Client: The target is a bacterial low molecular weight protein arginine phosphatase: MKKYLFVCTGNTCRSPMAEAILKKILKSDEVRSAGLNAFPGIPTSHKTVEVLKEIEIEFEGRSQRLNDELVEWADLIICMENWQKEEAMSRFTNSNEKILTIGEWCGKKYLEIGDPVGEDIEGYRIVRDKLLDAIKLGIAQLNF

The starting antibody Fv, numbered sequentially along each chain, is: VH: EVQLVESGGGLVQPGGSLRLSCAASGLTISYFHMRWVRQAPGKGLEWVSLINTEGETVYADSVKGRFIISRHNSKNILYLQMNSLRAEDTAVYFCARDYLISPLDVWGQGTAVTVSA VL: DIQLTQSPSFLSASVGDRVTITCRASQGISILLAWYQQKPGRAPKLLIYAASNLQSGVPSRFSGSGSGTVFTLTISSLQPEDFATYYCQQSYSQPITFGQGTKLEIK

The two are predicted to dock like this:
């Protein structure tokens, strides 16, 4: 089973949501998330937890900063936006081959998942549904 | 408990119309892709229609232009409007929840539709 | 459309037997395959999703394997309540499609 690391900025909204979804689909503990600029220990946002619960996914998480140990652990590092990919590549120059955007992973090259921070619950539902669609397409790209 | 209950089936003449309903409890249908699947007597399973979380609809070629899937979010009911019915539409019709990567993990009991003169 | 072909179409077996049903896809579908059990007059029941994951509440004698184009459902020790028709279903592409079914009868 591949080791997946989802990356966004703060690791409280998008990347924990992606982590929770892929964990549920694969029944795997080899999925983690991190933030490029995360303050460590911040709980996953309540709106993220709420929209996951709506689709029967229970999740508790705390933010962590992207670091050498996580990068070494991961087989694939999946960023929500292109600038996050570029920043991760510049910080971890020996790991460029495993760092990609969610669009590159799922076959929709230019797809980016925007930050829902500051939006109401419907904004978080939109991000959740976009992540679900992208993750299903990413699974379709698996070895077969 | 999560449950889907279909209704609205019955006997109808060719060219007639029926509207099937699928009442959901224990789940909010607008959070999921929802599907209709049918089974003709003694036959296998055939997908009929899909409505996604954004309200977009997809149909099997055999029913395009005749069937309309829809939902009423506040009532939590999925519908299938069936028009211009034909003998080959005779089947038990199931509604089902499409969960995450499209296994159908919750099914209703089915409602029977018979199209004959 | 992706065609799923099940083999065998019909199977007769005794209680306690190990039973294997095969589903072959007309193209690669990754792990995006589900298995269902349907008893006469009843709705289908999900057994396996993502090729190998057991649905909650399904007995552990059921297992699934495979990826790409060939998938199997195995019942490790057949029980009287396992008399049913079994269907595979792919979700790799629209439209979703089902195999033709395998009718399992208990001797």
């Amino acid at each position: 089973m591949k080791k997946y690391l989802f990356v966004c900025t703060g690791n409280t909204c998008r990347s924990p949501m992606a982590e929770a979804i892929l964990k549920k689909i694969l029944k795997s503990d080899e999925v983690r998330s991190a933030g490029l600029n995360a303050f460590p220990g911040i709980p996953t946002s309540h709106k993220t937890v709420e929209v996951l619960k709506e689709i029967e996914i229970e999740f508790e998480g705390r933010s962590q900063r992207l670091n050498d140990e996580l990068v070494e652990w991961a087989d694939l590092i999946i960023c929500m936006e292109n600038w996050q990919k570029e920043e991760a590549m510049s910080r971890f120059t020996n790991s460029n081959e495993k760092i990609l955007t969610i669009g590159e992973w799922c076959g929709k090259k230019y797809l980016e998942i925007g930050d829902p921070v500051g939006e109401d619950i419907e904004g978080y539902r939109i991000v959740r549904d976009k992540l679900l669609d992208a993750i299903k397409l990413g699974i379709a790209q698996l070895n077969f | 408990e999560v449950q889907l209950v279909e209704s609205g089936g019955g006997l109808v003449q060719p060219g007639g119309s029926l509207r099937l309903s699928c009442a959901a409890s224990g789940l909010t249908i607008s959070y999921f892709h929802m599907r209709w699947v049918r089974q003709a007597p003694g036959k296998g399973l055939e997908w009929v229609s899909l409505i996604n979380t954004e309200g977009e609809t997809v149909y099997a070629d055999s029913v395009k232009g005749r069937f309309i899937i829809s939902r009423h979010n506040s009532k939590n009911i999925l519908y299938l409007q069936m028009n211009s019915l034909r003998a080959e539409d005779t089947a038990v019709y199931f509604c089902a929840r499409d969960y995450l990567i499209s296994p159908l993990d919750v099914w209703g009991q089915g409602t029977a539709v018979t199209v004959s003169a | 459309d992706i065609q799923l072909t099940q083999s065998p179409s019909f199977l007769s077996a005794s209680v306690g037997d190990r039973v294997t049903i095969t589903c072959r896809a007309s193209q690669g579908i990754s792990i995006l395959l589900a298995w269902y059990q349907q008893k006469p007059g009843r709705a289908p029941k999900l057994l396996i999703y993502a090729a190998s994951n057991l649905q909650s509440g399904v007995p552990s004698r059921f297992s699934g394997s495979g990826s790409g184009t060939v998938f199997t459902l195995t019942i490790s020790s057949l029980q009287p309540e396992d008399f049913a028709t079994y269907y595979c279903q792919q979700s790799y592409s629209q439209p979703i499609t089902f195999g033709q079914g395998t009718k399992l009868e208990i001797k």

Consultant: All structures and binding effects here come from computation, not measurement.

Client: If the starting design acquires VH Ile101Val + VL Gln94Glu, which way does binding move? VH Ile101 rests against target Ile25 and Lys136; VL Gln94 has no lasting contact.

Consultant: Upward, by prediction, so both carry forward. Valine keeps those contacts, and glutamate stays unengaged. VH Tyr99 and VL Asn53 gain hydrogen bonds to the target backbone at Glu56 and Leu26, respectively. The fit may be closer, but neither mutation can be credited alone.

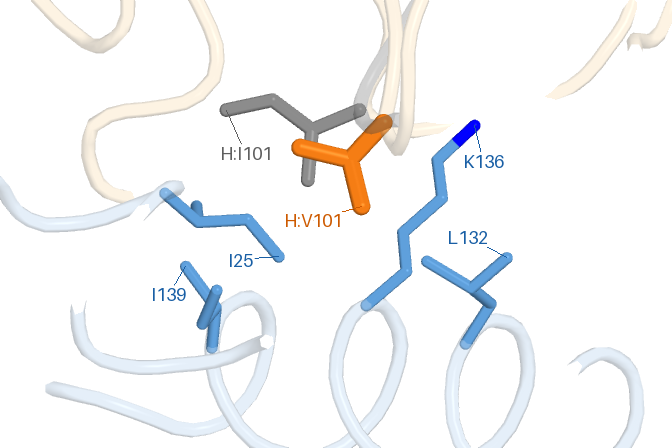
VH Ile101Val, old side chain gray and new orange, with target Ile25, Leu132, Lys136 and Ile139 in blue. Here and below, any dashes link polar atoms that lie close in one sampled model; the discussion ignores those that don't recur across predictions.

Client: Does VL Tyr49Trp loosen the hold? This framework tyrosine grazes target Lys24, Ile25 and Lys27.

Consultant: No, the predicted hold is about the same, and tyrosine stays. The larger ring packs against target Lys24 and Ile25, but VL Asn53 loses its bond to target Leu26, perhaps cancelling the benefit.

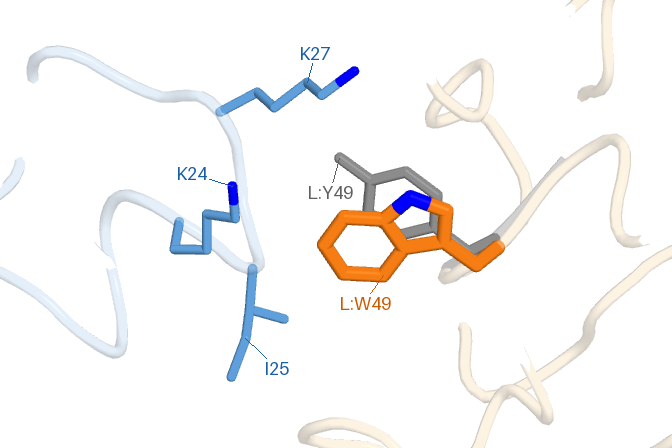
VL Tyr49Trp beside target Lys24, Ile25 and Lys27.

Client: How does VL Tyr92Val compare with the best design so far? This CDR-L3 tyrosine lies against target Ala140.

Consultant: It is predicted to outperform it, and is kept. Valine only brushes target Lys136 and Ala140, while VL Ser67 gains a hydrogen bond to the backbone of target Phe144. Less bulk may let VL settle better.

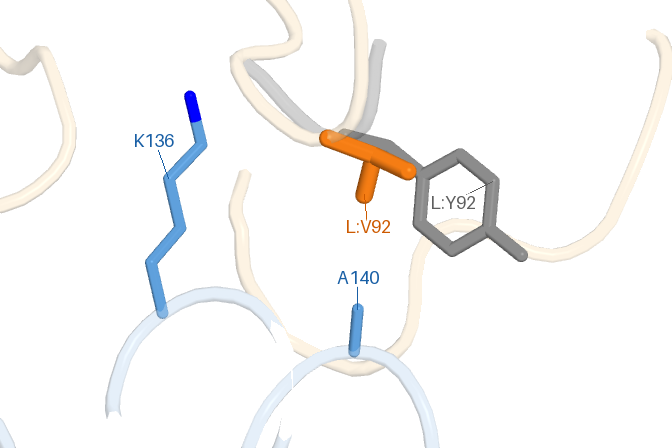
VL Tyr92Val near target Lys136 and Ala140.

Client: How does VL Ile31Met + VL Asn53Ser affect the favourability of binding? The isoleucine touches target Ile139 and Phe144; the asparagine touches target Lys27 and bonds to Ile25's backbone.

Consultant: Computed favourability goes down. Methionine trades target Phe144 for Leu26, serine loses the backbone bond, and VL Ser67 loses its bond too. Serine may be too short, though either mutation could be responsible.

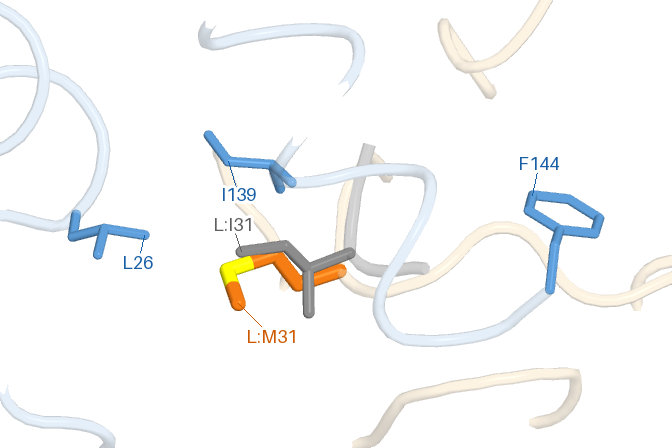
VL Ile31Met with target Leu26, Ile139 and Phe144.

Client: Tell me whether VH Arg97Val + VH Tyr99Val gains or loses affinity. In CDR-H3, the arginine forms a salt bridge with target Glu56; the tyrosine contacts target Lys24, Ile55 and Glu56, bonding to the backbone of the latter two.

Consultant: It loses a great deal of predicted affinity. The bridge and both bonds vanish, VH Val99 touches only target Ile55, and VH Leu100 leaves target Lys24 and Ile25. The valines probably lack the necessary reach and polarity.

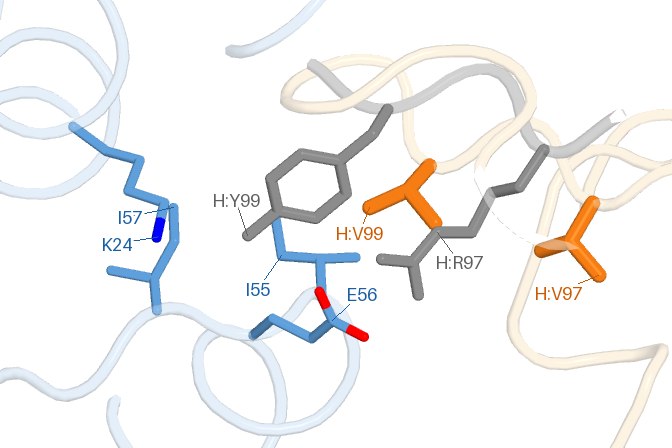
VH Arg97Val + VH Tyr99Val with target Lys24, Ile55 and Glu56.

Client: Gain, loss or no change from VH Ser102Asn + VL Ser30Asp? VH Ser102 skims target Lys136; VL Ser30 touches target Ala140 and bonds to the backbone of Ile139 and Leu142.

Consultant: A large predicted loss. Asparagine has no stable contact, aspartate loses both bonds, and neighbouring VL Ile31 loses its packing. Backbone carbonyls may repel aspartate, though its effect isn't isolated.

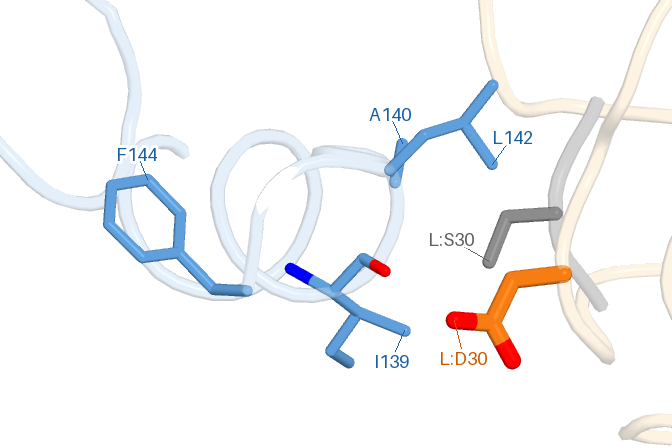
VL Ser30Asp beside target Ile139, Ala140 and Leu142.

Client: Suppose we add VH Arg97His + VL Val92Trp, replacing the partner of target Glu56 and a light contact with target Lys136 and Ala140. Where does binding go?

Consultant: Far downward, by prediction. No reliable bound arrangement emerges, so a broken salt bridge or crowding by tryptophan is only a guess.

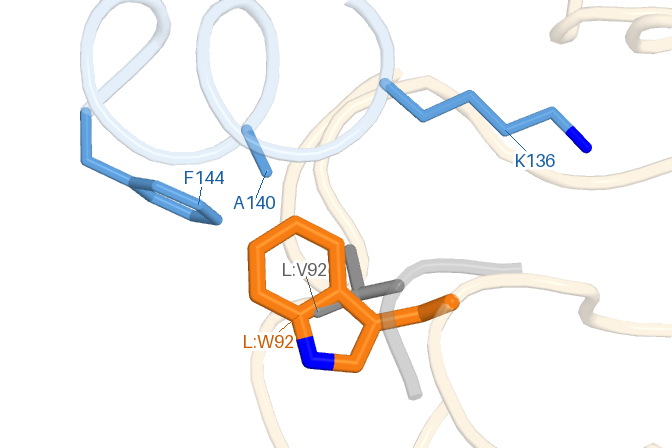
VL Val92Trp with target Lys136, Ala140 and Phe144.

Client: Does VL Asn53Gln reduce the hold? This CDR-L2 asparagine bonds to target Ile25's backbone and leans on Lys27.

Consultant: No, the modelled hold is essentially unaffected, and asparagine stays. Glutamine still touches target Lys27 and bonds to Leu26's backbone instead, apparently an even exchange.

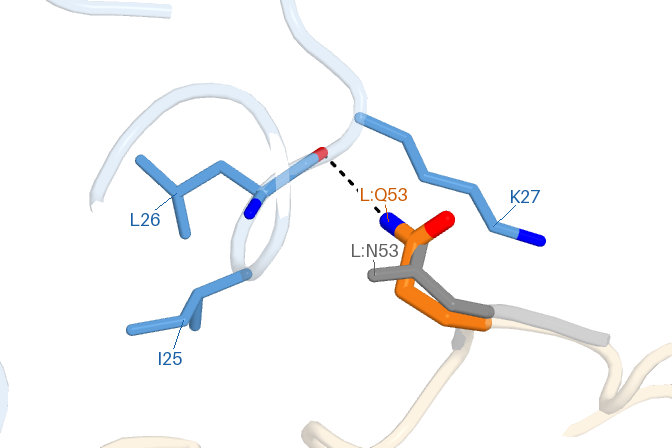
VL Asn53Gln alongside target Ile25, Leu26 and Lys27.

Client: How does the VH Tyr99Lys variant compare in affinity? It replaces the ring lying against target Lys24, Ile55 and Glu56.

Consultant: It is expected to fall short. Lysine forms a salt bridge with target Glu56, but both backbone bonds go, as does packing by VH Leu100. A charge pair seemingly cannot replace the tyrosine's fit.

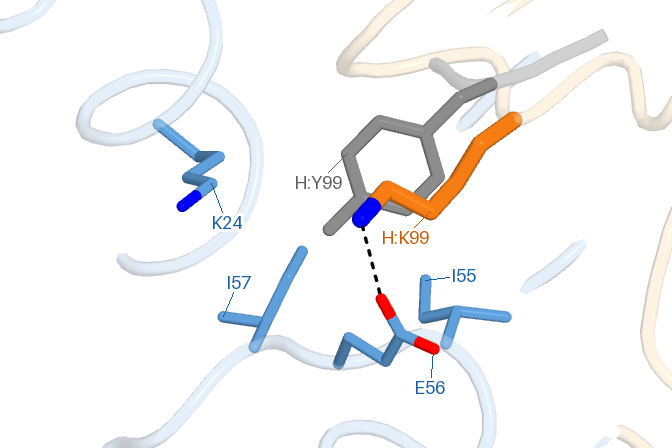
VH Tyr99Lys among target Lys24, Ile55 and Glu56.

Client: What does VH Tyr31Arg do to binding favourability? This CDR-H1 tyrosine packs against target Glu54 and hydrogen-bonds to it.

Consultant: It goes down in the model. Arginine keeps the packing but loses the bond, suggesting that geometry matters more here than opposite charge.

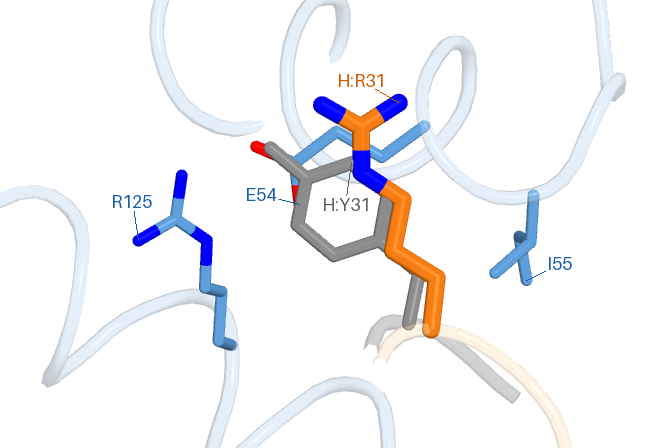
VH Tyr31Arg near target Glu54, Ile55 and Arg125.

Client: Does VH Phe32Trp gain or lose affinity? The phenylalanine sits against target Ile55.

Consultant: Predicted affinity falls sharply. Tryptophan still meets target Ile55, but VH Tyr99 loses packing with target Glu56, and VH Leu100 with target Lys24 and Ile25. The bigger ring may displace CDR-H3.

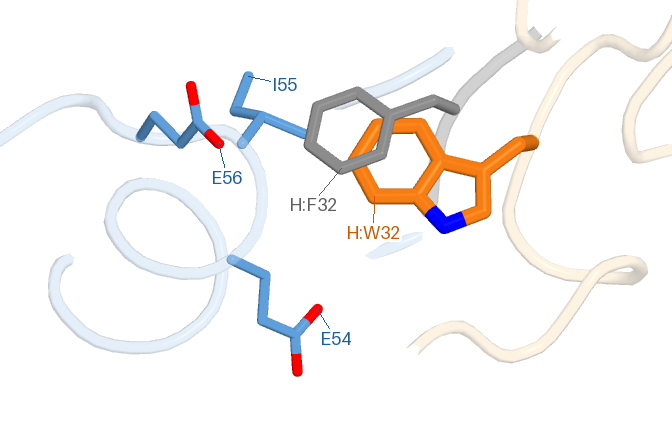
VH Phe32Trp beside target Glu54, Ile55 and Glu56.

Client: Gain, loss or no change from VH Pro103Gln? This CDR-H3 proline has no persistent target contact.

Consultant: A predicted gain, which carries forward. Glutamine has none either, but VH Ser102 now hydrogen-bonds to target Lys136, while VH Tyr99 loses packing with target Glu56. Removing proline's rigidity may let the loop adjust.

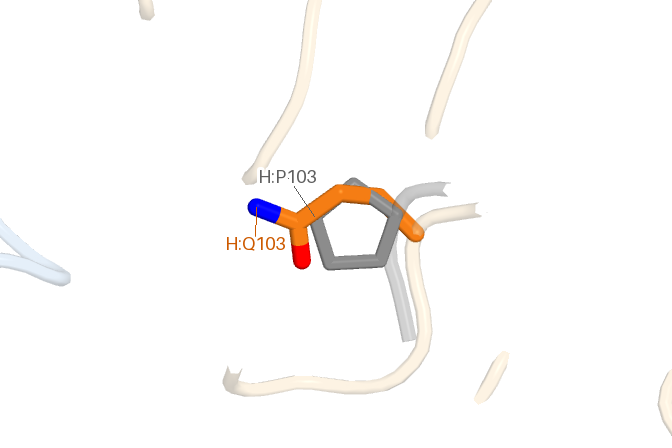
VH Pro103Gln, with no target residue close enough to draw.

Client: Which way would binding move with VL Ile31Glu + VL Tyr49Asp? The isoleucine contacts target Ile139 and Phe144; the tyrosine grazes target Lys24, Ile25 and Lys27.

Consultant: Steeply downward, by prediction. Aspartate gains a salt bridge to target Lys27, but glutamate disengages, and VL Ser30 and VL Ser67 each lose a backbone bond. Charge on a hydrophobic patch is a plausible cause, though the mutations aren't separated.

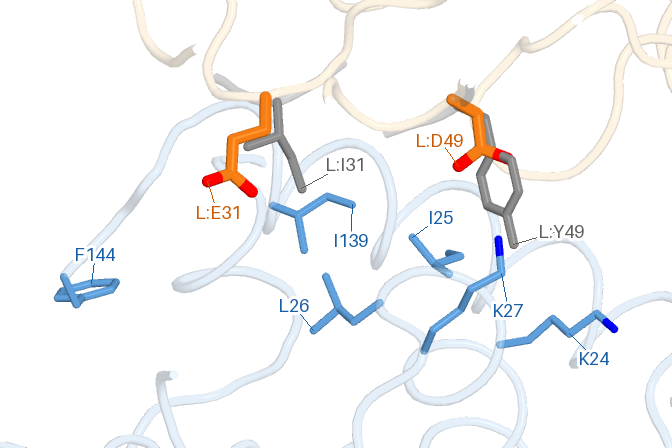
VL Ile31Glu + VL Tyr49Asp with target Lys27, Ile139 and Phe144.

Client: Does VH Tyr99Arg weaken the hold? The tyrosine now rests on target Ile55 and bonds to its backbone.

Consultant: Yes, the predicted hold is reduced. Arginine bonds to the backbone of target Ile55 and Glu56, but loses the packing and brings positive charge near target Lys24. As with valine and lysine, the missing ring may matter.

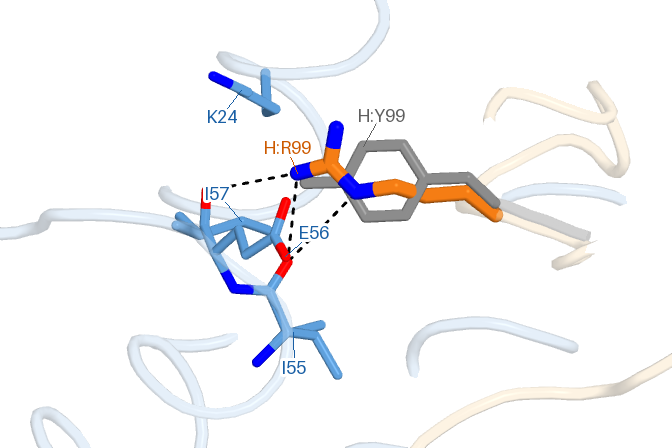
VH Tyr99Arg among target Lys24, Ile55 and Glu56.

Client: How does VH Arg97Pro compare with the best design so far, where arginine pairs with target Glu56?

Consultant: It falls far short in predicted affinity. Proline makes no lasting contact, and hydrogen bonds from VH Tyr31 to target Glu54 and VH Tyr99 to target Ile55 disappear. New contacts nearby apparently cannot offset the lost bridge and possible loop distortion.

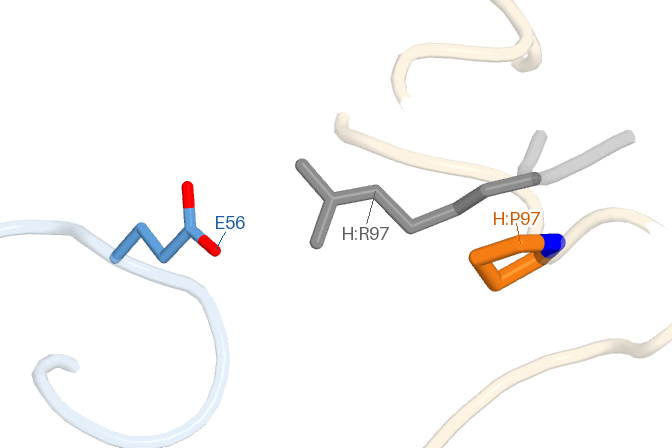
VH Arg97Pro with target Glu56.

Client: How is binding favourability affected by VL Ser91Trp? This CDR-L3 serine bonds through its own backbone to target Lys136.

Consultant: It drops greatly in the model. That bond survives and VH even gains packing, so the contacts don't explain the result.

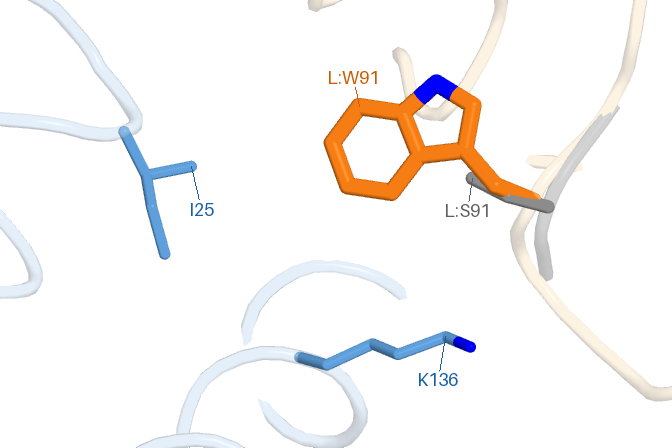
VL Ser91Trp near target Ile25 and Lys136.

Client: Which design is best overall?

Consultant: VH Ile101Val + VH Pro103Gln + VL Tyr92Val + VL Gln94Glu, predicted to bind far better than the start, with a confidently modelled interface: VH: EVQLVESGGGLVQPGGSLRLSCAASGLTISYFHMRWVRQAPGKGLEWVSLINTEGETVYADSVKGRFIISRHNSKNILYLQMNSLRAEDTAVYFCARDYLVSQLDVWGQGTAVTVSA VL: DIQLTQSPSFLSASVGDRVTITCRASQGISILLAWYQQKPGRAPKLLIYAASNLQSGVPSRFSGSGSGTVFTLTISSLQPEDFATYYCQQSVSEPITFGQGTKLEIK

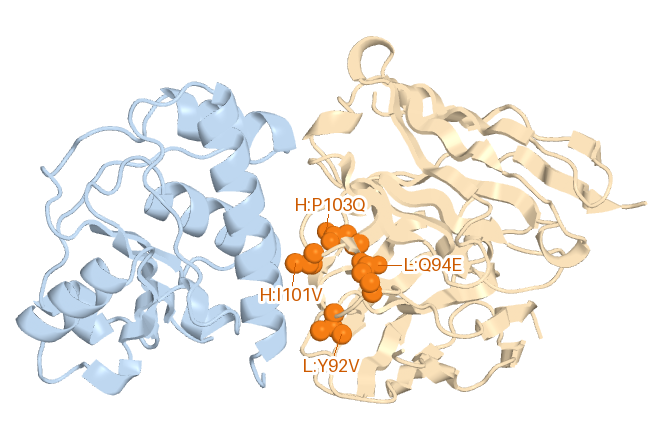
The final complex, target pale blue and binder pale orange, with side chains that differ from the start as orange spheres.

Client: What does this target want from a binder?

Consultant: Along target Glu54 to Glu56, the predictions favour a hydrogen-bonding VH Tyr31, aromatic VH Phe32 and VH Tyr99, and a salt bridge from VH Arg97. Aliphatic VH Leu100 and VH Val101 cover target Ile25, while VH Ser102 and the VL Ser91 backbone bond to target Lys136.

Around target Ile139 to Phe144, they favour hydrophobic VL Ile31 and VL Leu32 and a compact VL Val92. The target backbone takes hydrogen bonds from neutral polar groups: VL Ser30, VL Ser67 and an amide at VL 53. Away from direct contact, glutamine is preferred to proline at VH 103.

They disfavour tryptophan at VH 32 or VL 91, replacing VH Arg97, and trading either VH interface tyrosine for a positive charge. Acids at VL 30 or 31 also look unfavourable, though that evidence comes only from paired mutations.